Nanobody substitutions against a Plesiomonas DUF7079 domain-containing protein

Target sequence: MPVEASIAQVQHLCEALSDIFVDNVVDYHAIAVQARAFPMGQVEQLFFEWVAPVCYANALAPVPSVWAGFEPQLLWQDICHYRQYVTGGSWLRRQRVALHVFFLRQRFAADWRELRGYLP

Starting nanobody sequence: QVQLVESGGGLVQPGGSLRLSCAASGFTFSDYSMTWVRQAPGKGPEWIATIYTNGFRIYDDSTKGRFTISRDNAKNTLYLQMTSLKPEDTALYYCAKGVGIGGDPENIPRDYRGPGTQVTVSS

Folding the sequences together gives this model.
């Protein structure tokens, strides 16, 4: 039972998920609309392993450079570069990535739990 | 060490079908995402589809619905099932180890890709 999507579907969900990392009111209902086409486990993977790694610094910055929303084309480029970095890497890079994902899962657990409350 | 060998290409009429295979050796196949890329004469390489280790599949918008990527980890083989082929699908198709949807197909290390199999769609 493989999960599959077009690149457009994945792009739209990633754009929606990125709003969680902007220092502004998050419309979790709007994110859930984009996420409903995906199994919850896939949404979780995209959130922690695809979006958070390229967006987290904005949420942690004292003066975030992104305050109105991530620009969709630039966001997607960053995600793609990161995914290539992860998938093309050595064993050591993969271990470093795993540690980074562990940190992101701890730091943004509450944000994920909030979103999950809107998913079926 | 790493070797990828594609097969299954050929000449086919528009509307036809082909199944491409990519036989992998020299690495733990199940630990890596796998990607199909195509390159038409005189054009840059074009990403087609990626299958991740957990089975997640992402397709280029223009081929979704016509092409299906799959893998058989027991046989160390990646597949691309192509249907409803069009003349614009004519290209050299090759597989790549570990290249995700955001990878630059022009910069794939030679050790991480195969030599490709030609698909020609012509009446």
């Amino acid at each position: 039972m493989p999960v599959e999507a077009s690149i457009a579907q994945v792009q739209h969900l990633c754009e929606a998920l990125s709003d969680i990392f902007v220092d502004n009111v998050v419309d979790y209902h709007a994110i859930a609309v984009q996420a409903r086409a995906f199994p919850m486990g896939q949404v979780e993977q995209l959130f922690f392993e695809w979006v958070a790694p390229v967006c987290y610094a904005n949420a942690l910055a004292p003066v975030p450079s992104v305050w109105a929303g991530f620009e969709p084309q630039l966001l997607w480029q960053d995600i793609c570069h990161y995914r290539q970095y992860v998938t093309g890497g050595s064993w050591l890079r993969r271990q470093r990535v795993a540690l980074h994902v562990f940190f992101l899962r701890q730091r943004f657990a509450a944000d994920w739990r909030e979103l999950r409350g809107y998913l079926p | 060490q790493v070797q990828l060998v594609e097969s299954g290409g050929g000449l086919v009429q528009p509307g036809g079908s082909l199944r491409l295979s990519c036989a992998a050796s020299g690495f733990t196949f199940s630990d890596y995402s796998m990607t199909w890329v195509r390159q038409a004469p005189g054009k840059g390489p074009e990403w087609i589809a990626t299958i991740y280790t957990n089975g997640f599949r992402i397709y280029d918008d223009s081929t979704k619905g016509r092409f299906t990527i799959s893998r058989d980890n027991a046989k160390n083989t990646l597949y691309l099932q192509m249907t409803s082929l069009k003349p614009e699908d004519t290209a050299l198709y090759y597989c790549a180890k570990g290249v995700g949807i955001g990878g630059d197909p022009e910069n794939i290390p030679r050790d991480y890709r195969g030599p490709g199999t030609q698909v020609t769609v012509s009446s």

The site combines a strand near the target's N-terminus with neighboring helices. Nanobody Arg57 and Tyr59, in CDR2, pair backbone to backbone with the target's Val3 to Ile7 stretch. Nanobody Tyr52, Ile58 and Ile101 gather around target Trp50, and CDR3 lies beside the target helix bearing Gln84 and Thr87. Numbering is sequential along each chain and follows no antibody scheme. All structures, and the outcomes judged from them, are computed rather than measured.

The starting nanobody is the initial working design. The first design changes Ile58 to Thr and Gly98 to Val. Ile58 rests against target Ile7, Val10 and Trp50, while the Gly98 backbone hydrogen-bonds to target Thr87. The pair is computed to be strongly unfavorable, and no reliable binding pose emerges. Threonine may be too small and polar for that hydrophobic patch, or valine may crowd CDR3.

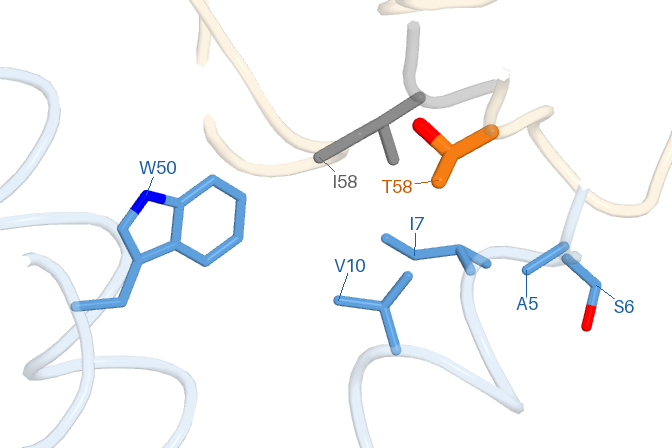
Ile58 to Thr near target Ile7, Val10 and Trp50, with the old side chain gray, the new one orange and target residues blue. Dashes in these pictures mark polar contacts in a single prediction; a bond that most other predictions lack is treated as absent in the text.

The next design combines Phe56 to Asp, Gly98 to Thr and Ile101 to Glu. Phe56 touches target Val3, Glu4, Ala5, Phe38 and Gln42, Gly98 bonds to target Thr87, and Ile101 meets target Trp50 and Trp76. It ranks far worse and cannot be placed with confidence. Burying two carboxylates against largely nonpolar surfaces is probably costly.

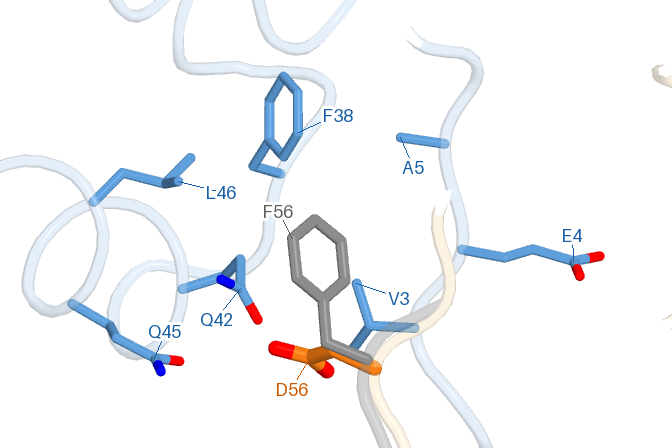
Phe56 to Asp beside target Val3, Phe38 and Gln42.

Arg57 to Lys comes with Gly98 to Ser. Arg57 pairs with the backbone of target Val3 and Ala5 and leans on Glu4, while Gly98 bonds to target Thr87. Predicted binding is essentially unchanged, and the working design stays. Both new residues keep these contacts, plausibly because the hydrogen bonds use the backbone, though nanobody Phe56 loses touch with target Glu4.

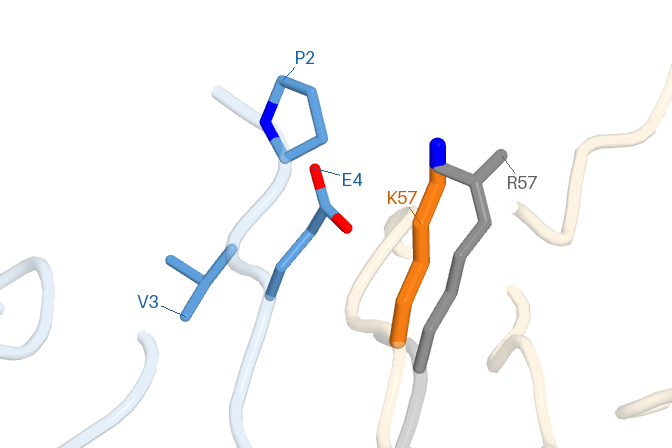
Arg57 to Lys beside target Pro2, Val3 and Glu4.

Three glycines change together: Gly55 to Pro, Gly102 to Phe and Gly103 to Arg. The first grazes target Val3, and the others graze target Cys80 and Gln84. The result is a poorer predicted binder with an uncertain pose. Such faint contacts explain little, but the loops may resist the added stiffness or bulk.

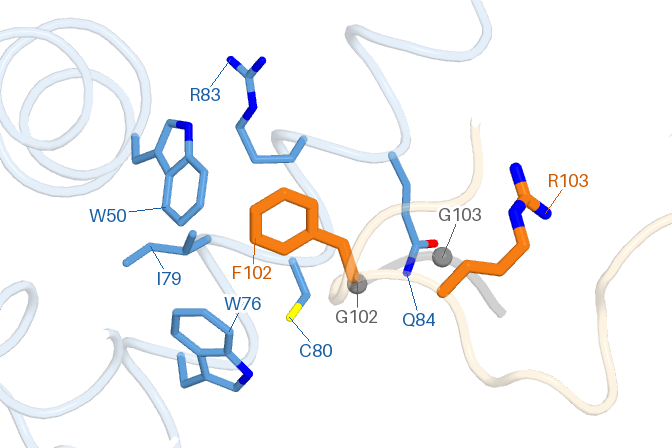
Gly102 to Phe and Gly103 to Arg near target Trp76, Cys80 and Gln84.

Arg57 to Lys, on the target's strand, is now paired with Gly102 to Met, where the glycine skims target Cys80 and Gln84. The design ranks about level and is not kept. Lys57 preserves the strand pairing, and Met102 reaches target Trp50 without evident benefit.

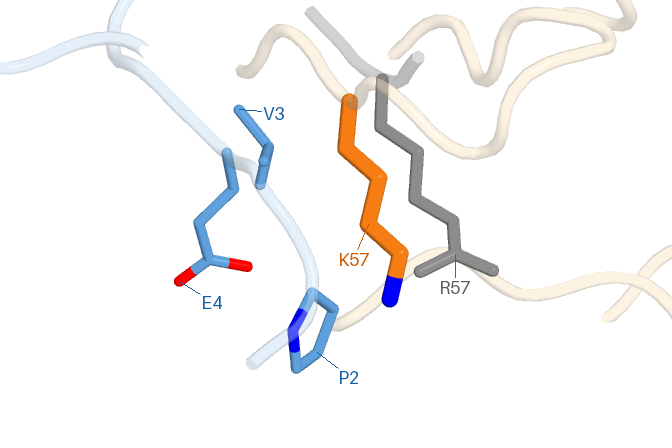
Arg57 to Lys alongside target Pro2, Val3 and Glu4.

Another design makes four substitutions: Phe56 to Asn, Tyr59 to Ile, Gly98 to Thr and Gly102 to Leu. Both aromatics lie along the target's strand, with Tyr59 hydrogen-bonding to its Glu4, and the glycines face target Thr87 and Cys80 respectively. The calculation strongly disfavors it and finds no dependable pose. Losing both rings may leave the strand pairing unsupported.

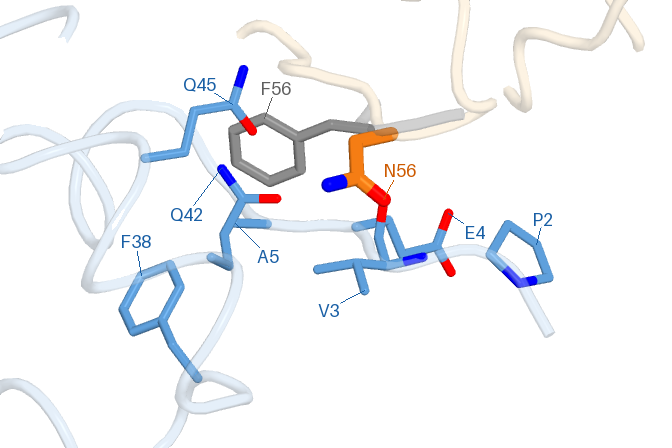
Phe56 to Asn among target Val3, Ala5, Phe38 and Gln42.

Tyr52 to Arg, Asn54 to Asp and Arg57 to Glu alter residues that contact target Trp50, Gln45 and Glu4, respectively. This design is predicted to bind much more weakly, and its placement is unclear. Glu57 may repel target Glu4, and Arg52 gives up a ring against target Trp50.

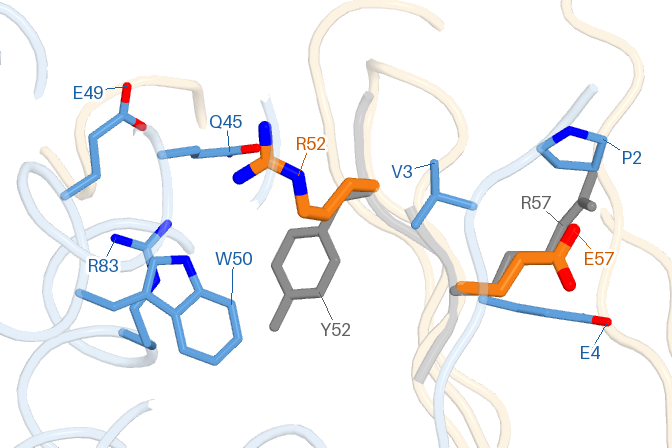
Arg57 to Glu and Tyr52 to Arg with target Glu4, Glu49 and Trp50.

Gly100 to Asp and Gly103 to Val replace residues that only brush the target, the first at Thr87 and the second at Cys80 and Gln84. The pair is computed to be favorable and enters the working design. Asp100 forms a salt bridge with target Arg83 and hydrogen-bonds to target Thr87 and, through its backbone, Gln84. Val103 also settles against target Gln84. These contacts probably anchor CDR3 to the polar helix face, although neither substitution is tested alone.

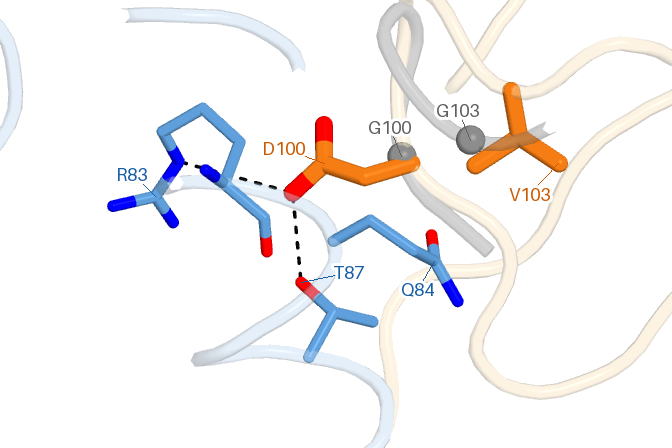
Gly100 to Asp and Gly103 to Val facing target Arg83, Gln84 and Thr87.

Next come Gly98 to Leu and Gly102 to Phe. Gly98 now lightly touches target Gln84, Thr87 and Gly88, and Gly102 grazes target Cys80. The design ranks far worse. Phe102 reaches target Trp76 and Cys80, but Leu98 finds no stable partner, and the nanobody loses hydrogen bonds to target Arg94 and Gln45, plus its Ile58 contact with target Trp50. The added bulk may shift the whole binder.

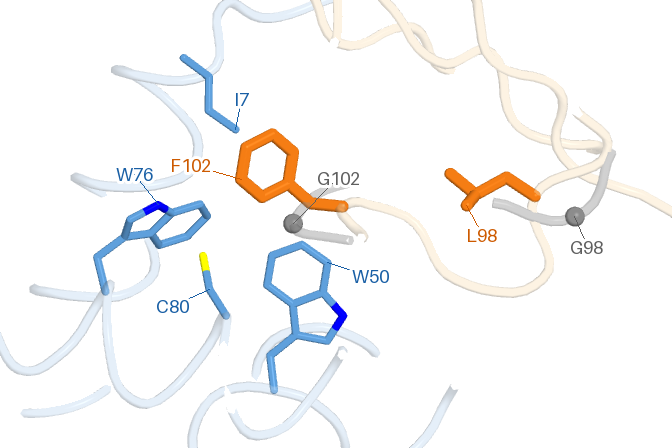
Gly102 to Phe and Gly98 to Leu with target Trp50, Trp76 and Cys80.

Phe56 to Gln, Val99 to His, Asp100 to Trp and Val103 to Asn are made together. Phe56 covers target Val3, Ala5 and Gln42, Asp100 pairs with target Arg83, and both valines lie by target Gln84, Val99 only loosely. This is a much poorer predicted binder, with no trustworthy pose. It probably disrupts the CDR2 and CDR3 anchors at once.

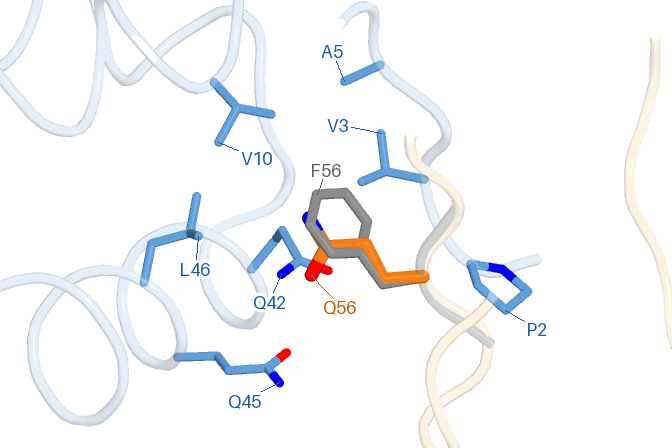
Phe56 to Gln near target Val3, Ala5 and Gln42.

Phe56 to Leu, Arg57 to Gly and Tyr59 to Thr change residues along the target's strand, while Asp100 to Asn changes the partner of target Arg83. The set is strongly disfavored by the calculation, which leaves the pose unresolved. Likely causes are reduced packing, a floppier strand and removal of the charges that pair with target Glu4 and Arg83.

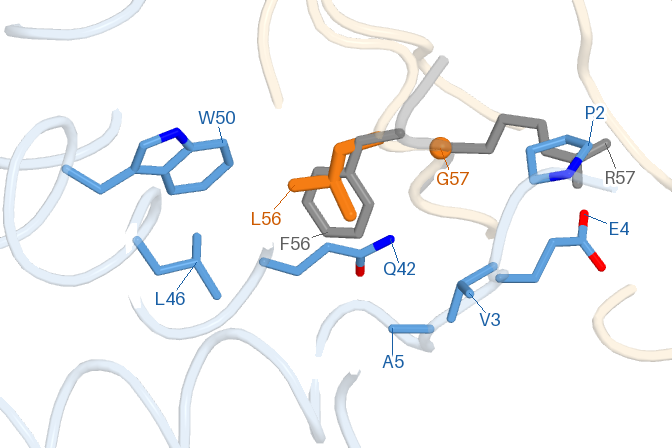
Phe56 to Leu and Arg57 to Gly near target Val3, Glu4 and Gln42.

The following design has Asn54 to Gly, Val99 to Leu and Ile101 to Val. Asn54 hydrogen-bonds to target Gln45, Val99 skims target Gln84 and Thr87, and Ile101 sits on target Trp50 and Trp76. It is predicted to bind more tightly and becomes the working design. Val101 keeps both tryptophans and adds target Ile7, and nanobody Phe56 regains target Phe38. Gly54 and Leu99 make little or no contact, and hydrogen bonds to target Gln45, Gln84 and Arg94 disappear. Closer hydrophobic packing may compensate, but the contacts do not clearly explain the gain.

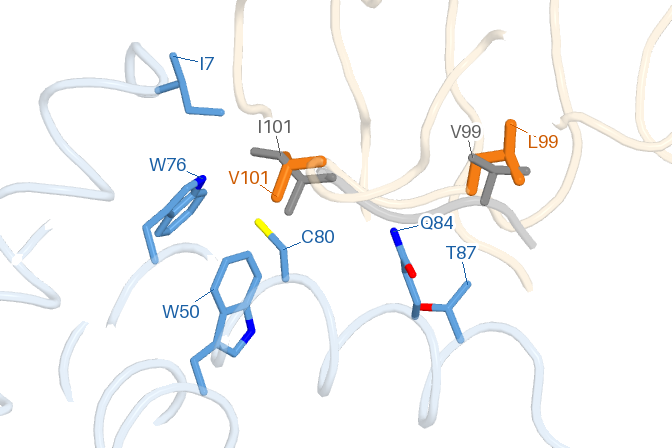
Ile101 to Val and Val99 to Leu with target Ile7, Trp50, Trp76 and Thr87.

Phe56 to Leu, Arg57 to Lys, Asp100 to Phe and Gly102 to Leu follow. Phe56 now spans the target's strand, Val10, Phe38 and Gln42. Arg57 and Asp100 form salt bridges with target Glu4 and Arg83, and the Gly102 backbone bonds to target Gln84. The combination is computed to be highly unfavorable. Lys57 keeps its contacts, and Phe100 and Leu102 meet target Gln84 and Cys80. However, the bridge to target Arg83 is gone, and Leu56 reaches target Trp50 while losing Ala5, Val10 and Phe38. These losses probably outweigh new CDR1 contacts.

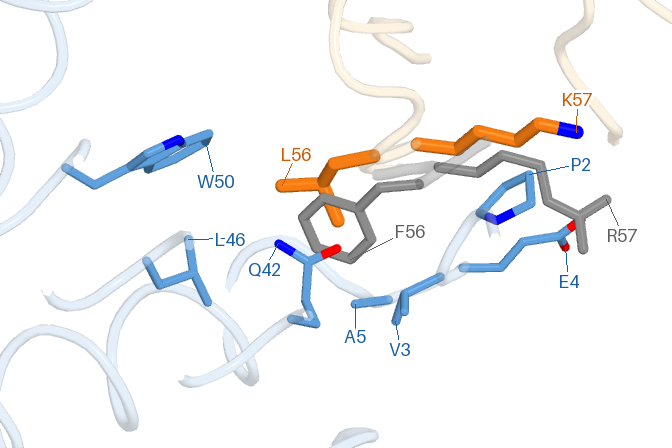
Phe56 to Leu and Arg57 to Lys beside target Val3, Glu4, Gln42 and Trp50.

A related design carries Phe56 to Met, Arg57 to Lys, Asp100 to Ser and Val103 to Thr. The first two old residues line the target's strand, and the others contact target Arg83 and Gln84. It ranks worse. Met56 lies on target Gln42, Leu46 and Trp50, off the strand, and Lys57 lacks the backbone bond to target Val3. Ser100 and Thr103 both hydrogen-bond to target Gln84, which apparently cannot make up for the reduced pairing and the missing bridge to target Arg83.

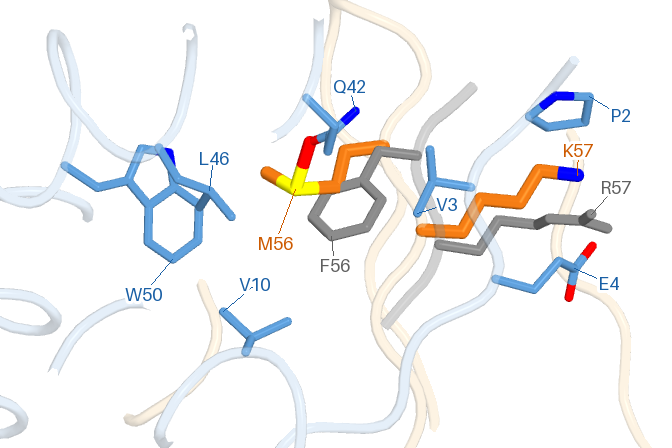
Phe56 to Met and Arg57 to Lys with target Glu4, Gln42, Leu46 and Trp50.

Tyr52 to Trp, Phe56 to Arg, Arg57 to Ala and Gly98 to Asp replace residues touching target Trp50, Phe38, Glu4 and, faintly, Thr87, respectively. Predicted binding is far weaker. Trp52 keeps target Trp50, Arg56 bonds to the backbone of target Ala37, and Asp98 bridges to target Arg94. Ala57 retains backbone pairing but loses target Glu4, and nanobody Ile58 leaves target Trp50. The new polar contacts seem to come at the expense of the central fit.

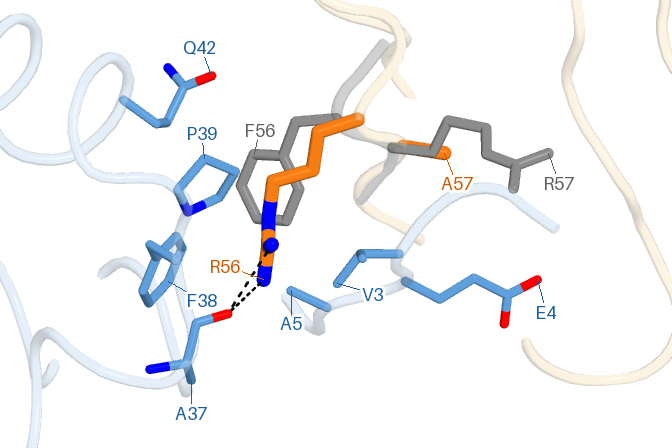
Phe56 to Arg and Arg57 to Ala near target Glu4, Ala37 and Phe38.

Tyr32 to Glu, Ser33 to Ala, Gly54 to Asn and Arg57 to Lys come next. Tyr32 and Gly54 have no consistent partner, Ser33 grazes target Thr87, and Arg57 bridges to target Glu4. The calculation favors this set, and it joins the working design. Glu32 forms a salt bridge with target Arg94, Asn54 recovers the bond to target Gln45, and the nanobody backbone gains bonds to target Arg94 and Gln84. Ala33 stays marginal, while Lys57 keeps the strand pairing without the salt bridge. Since Lys57 appears in two neutral designs, the added polar contacts are the likelier cause.

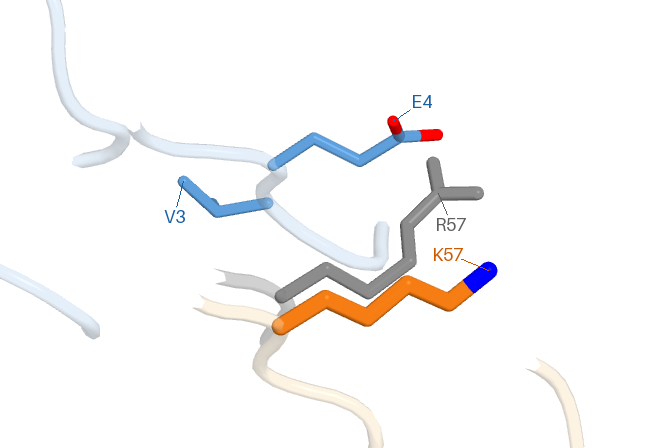
Arg57 to Lys next to target Val3 and Glu4.

Asp100 to His is combined with Val101 to Pro. Asp100 engages target Arg83, Gln84 and Thr87, and Val101 rests on target Trp50 and Trp76. The design is a poorer predicted binder. His100 touches target Trp50, Cys80 and Arg83 without a salt bridge, and Pro101 merely brushes target Ile7. Losing either the charge pair or the valine's packing could account for the decline.

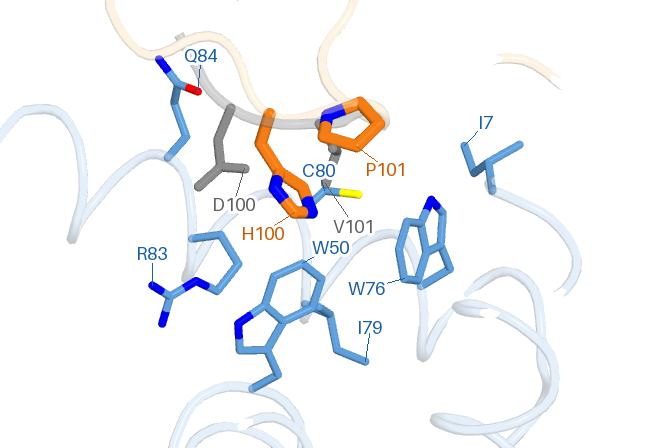
Asp100 to His and Val101 to Pro with target Trp50, Trp76 and Arg83.

The best design overall carries Tyr32 to Glu, Ser33 to Ala, Arg57 to Lys, Val99 to Leu, Gly100 to Asp, Ile101 to Val and Gly103 to Val. It ranks far better than the start, and its interface is predicted with confidence.

Final sequence: QVQLVESGGGLVQPGGSLRLSCAASGFTFSDEAMTWVRQAPGKGPEWIATIYTNGFKIYDDSTKGRFTISRDNAKNTLYLQMTSLKPEDTALYYCAKGLDVGVDPENIPRDYRGPGTQVTVSS

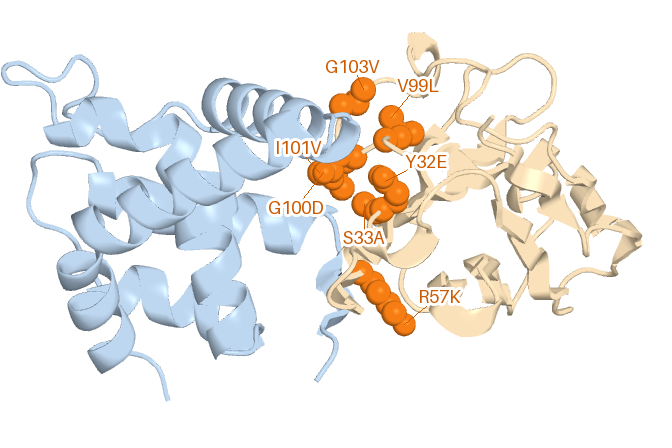
The final complex, with the target pale blue, the nanobody pale orange and side chains that differ from the start as orange spheres.

Against this target, the predictions favor a CDR2 that pairs with the N-terminal strand through nanobody positions 57 and 59, with Arg or Lys at 57. Around it they favor aromatic Tyr52, Phe56 and Tyr59, plus branched hydrophobic residues at 58 and 101 to cover target Ile7, Val10, Trp50 and Trp76. Along the helices, the best design offers acidic residues at 100 and 32 to target Arg83 and Arg94, and a valine at 103 to target Gln84.

The predictions disfavor designs that put charged or polar groups into the hydrophobic contacts, or anything larger than serine at nanobody position 98. Every design that replaces Phe56 or Asp100 also ranks worse. Because substitutions always come in groups, these preferences are inferences from combinations.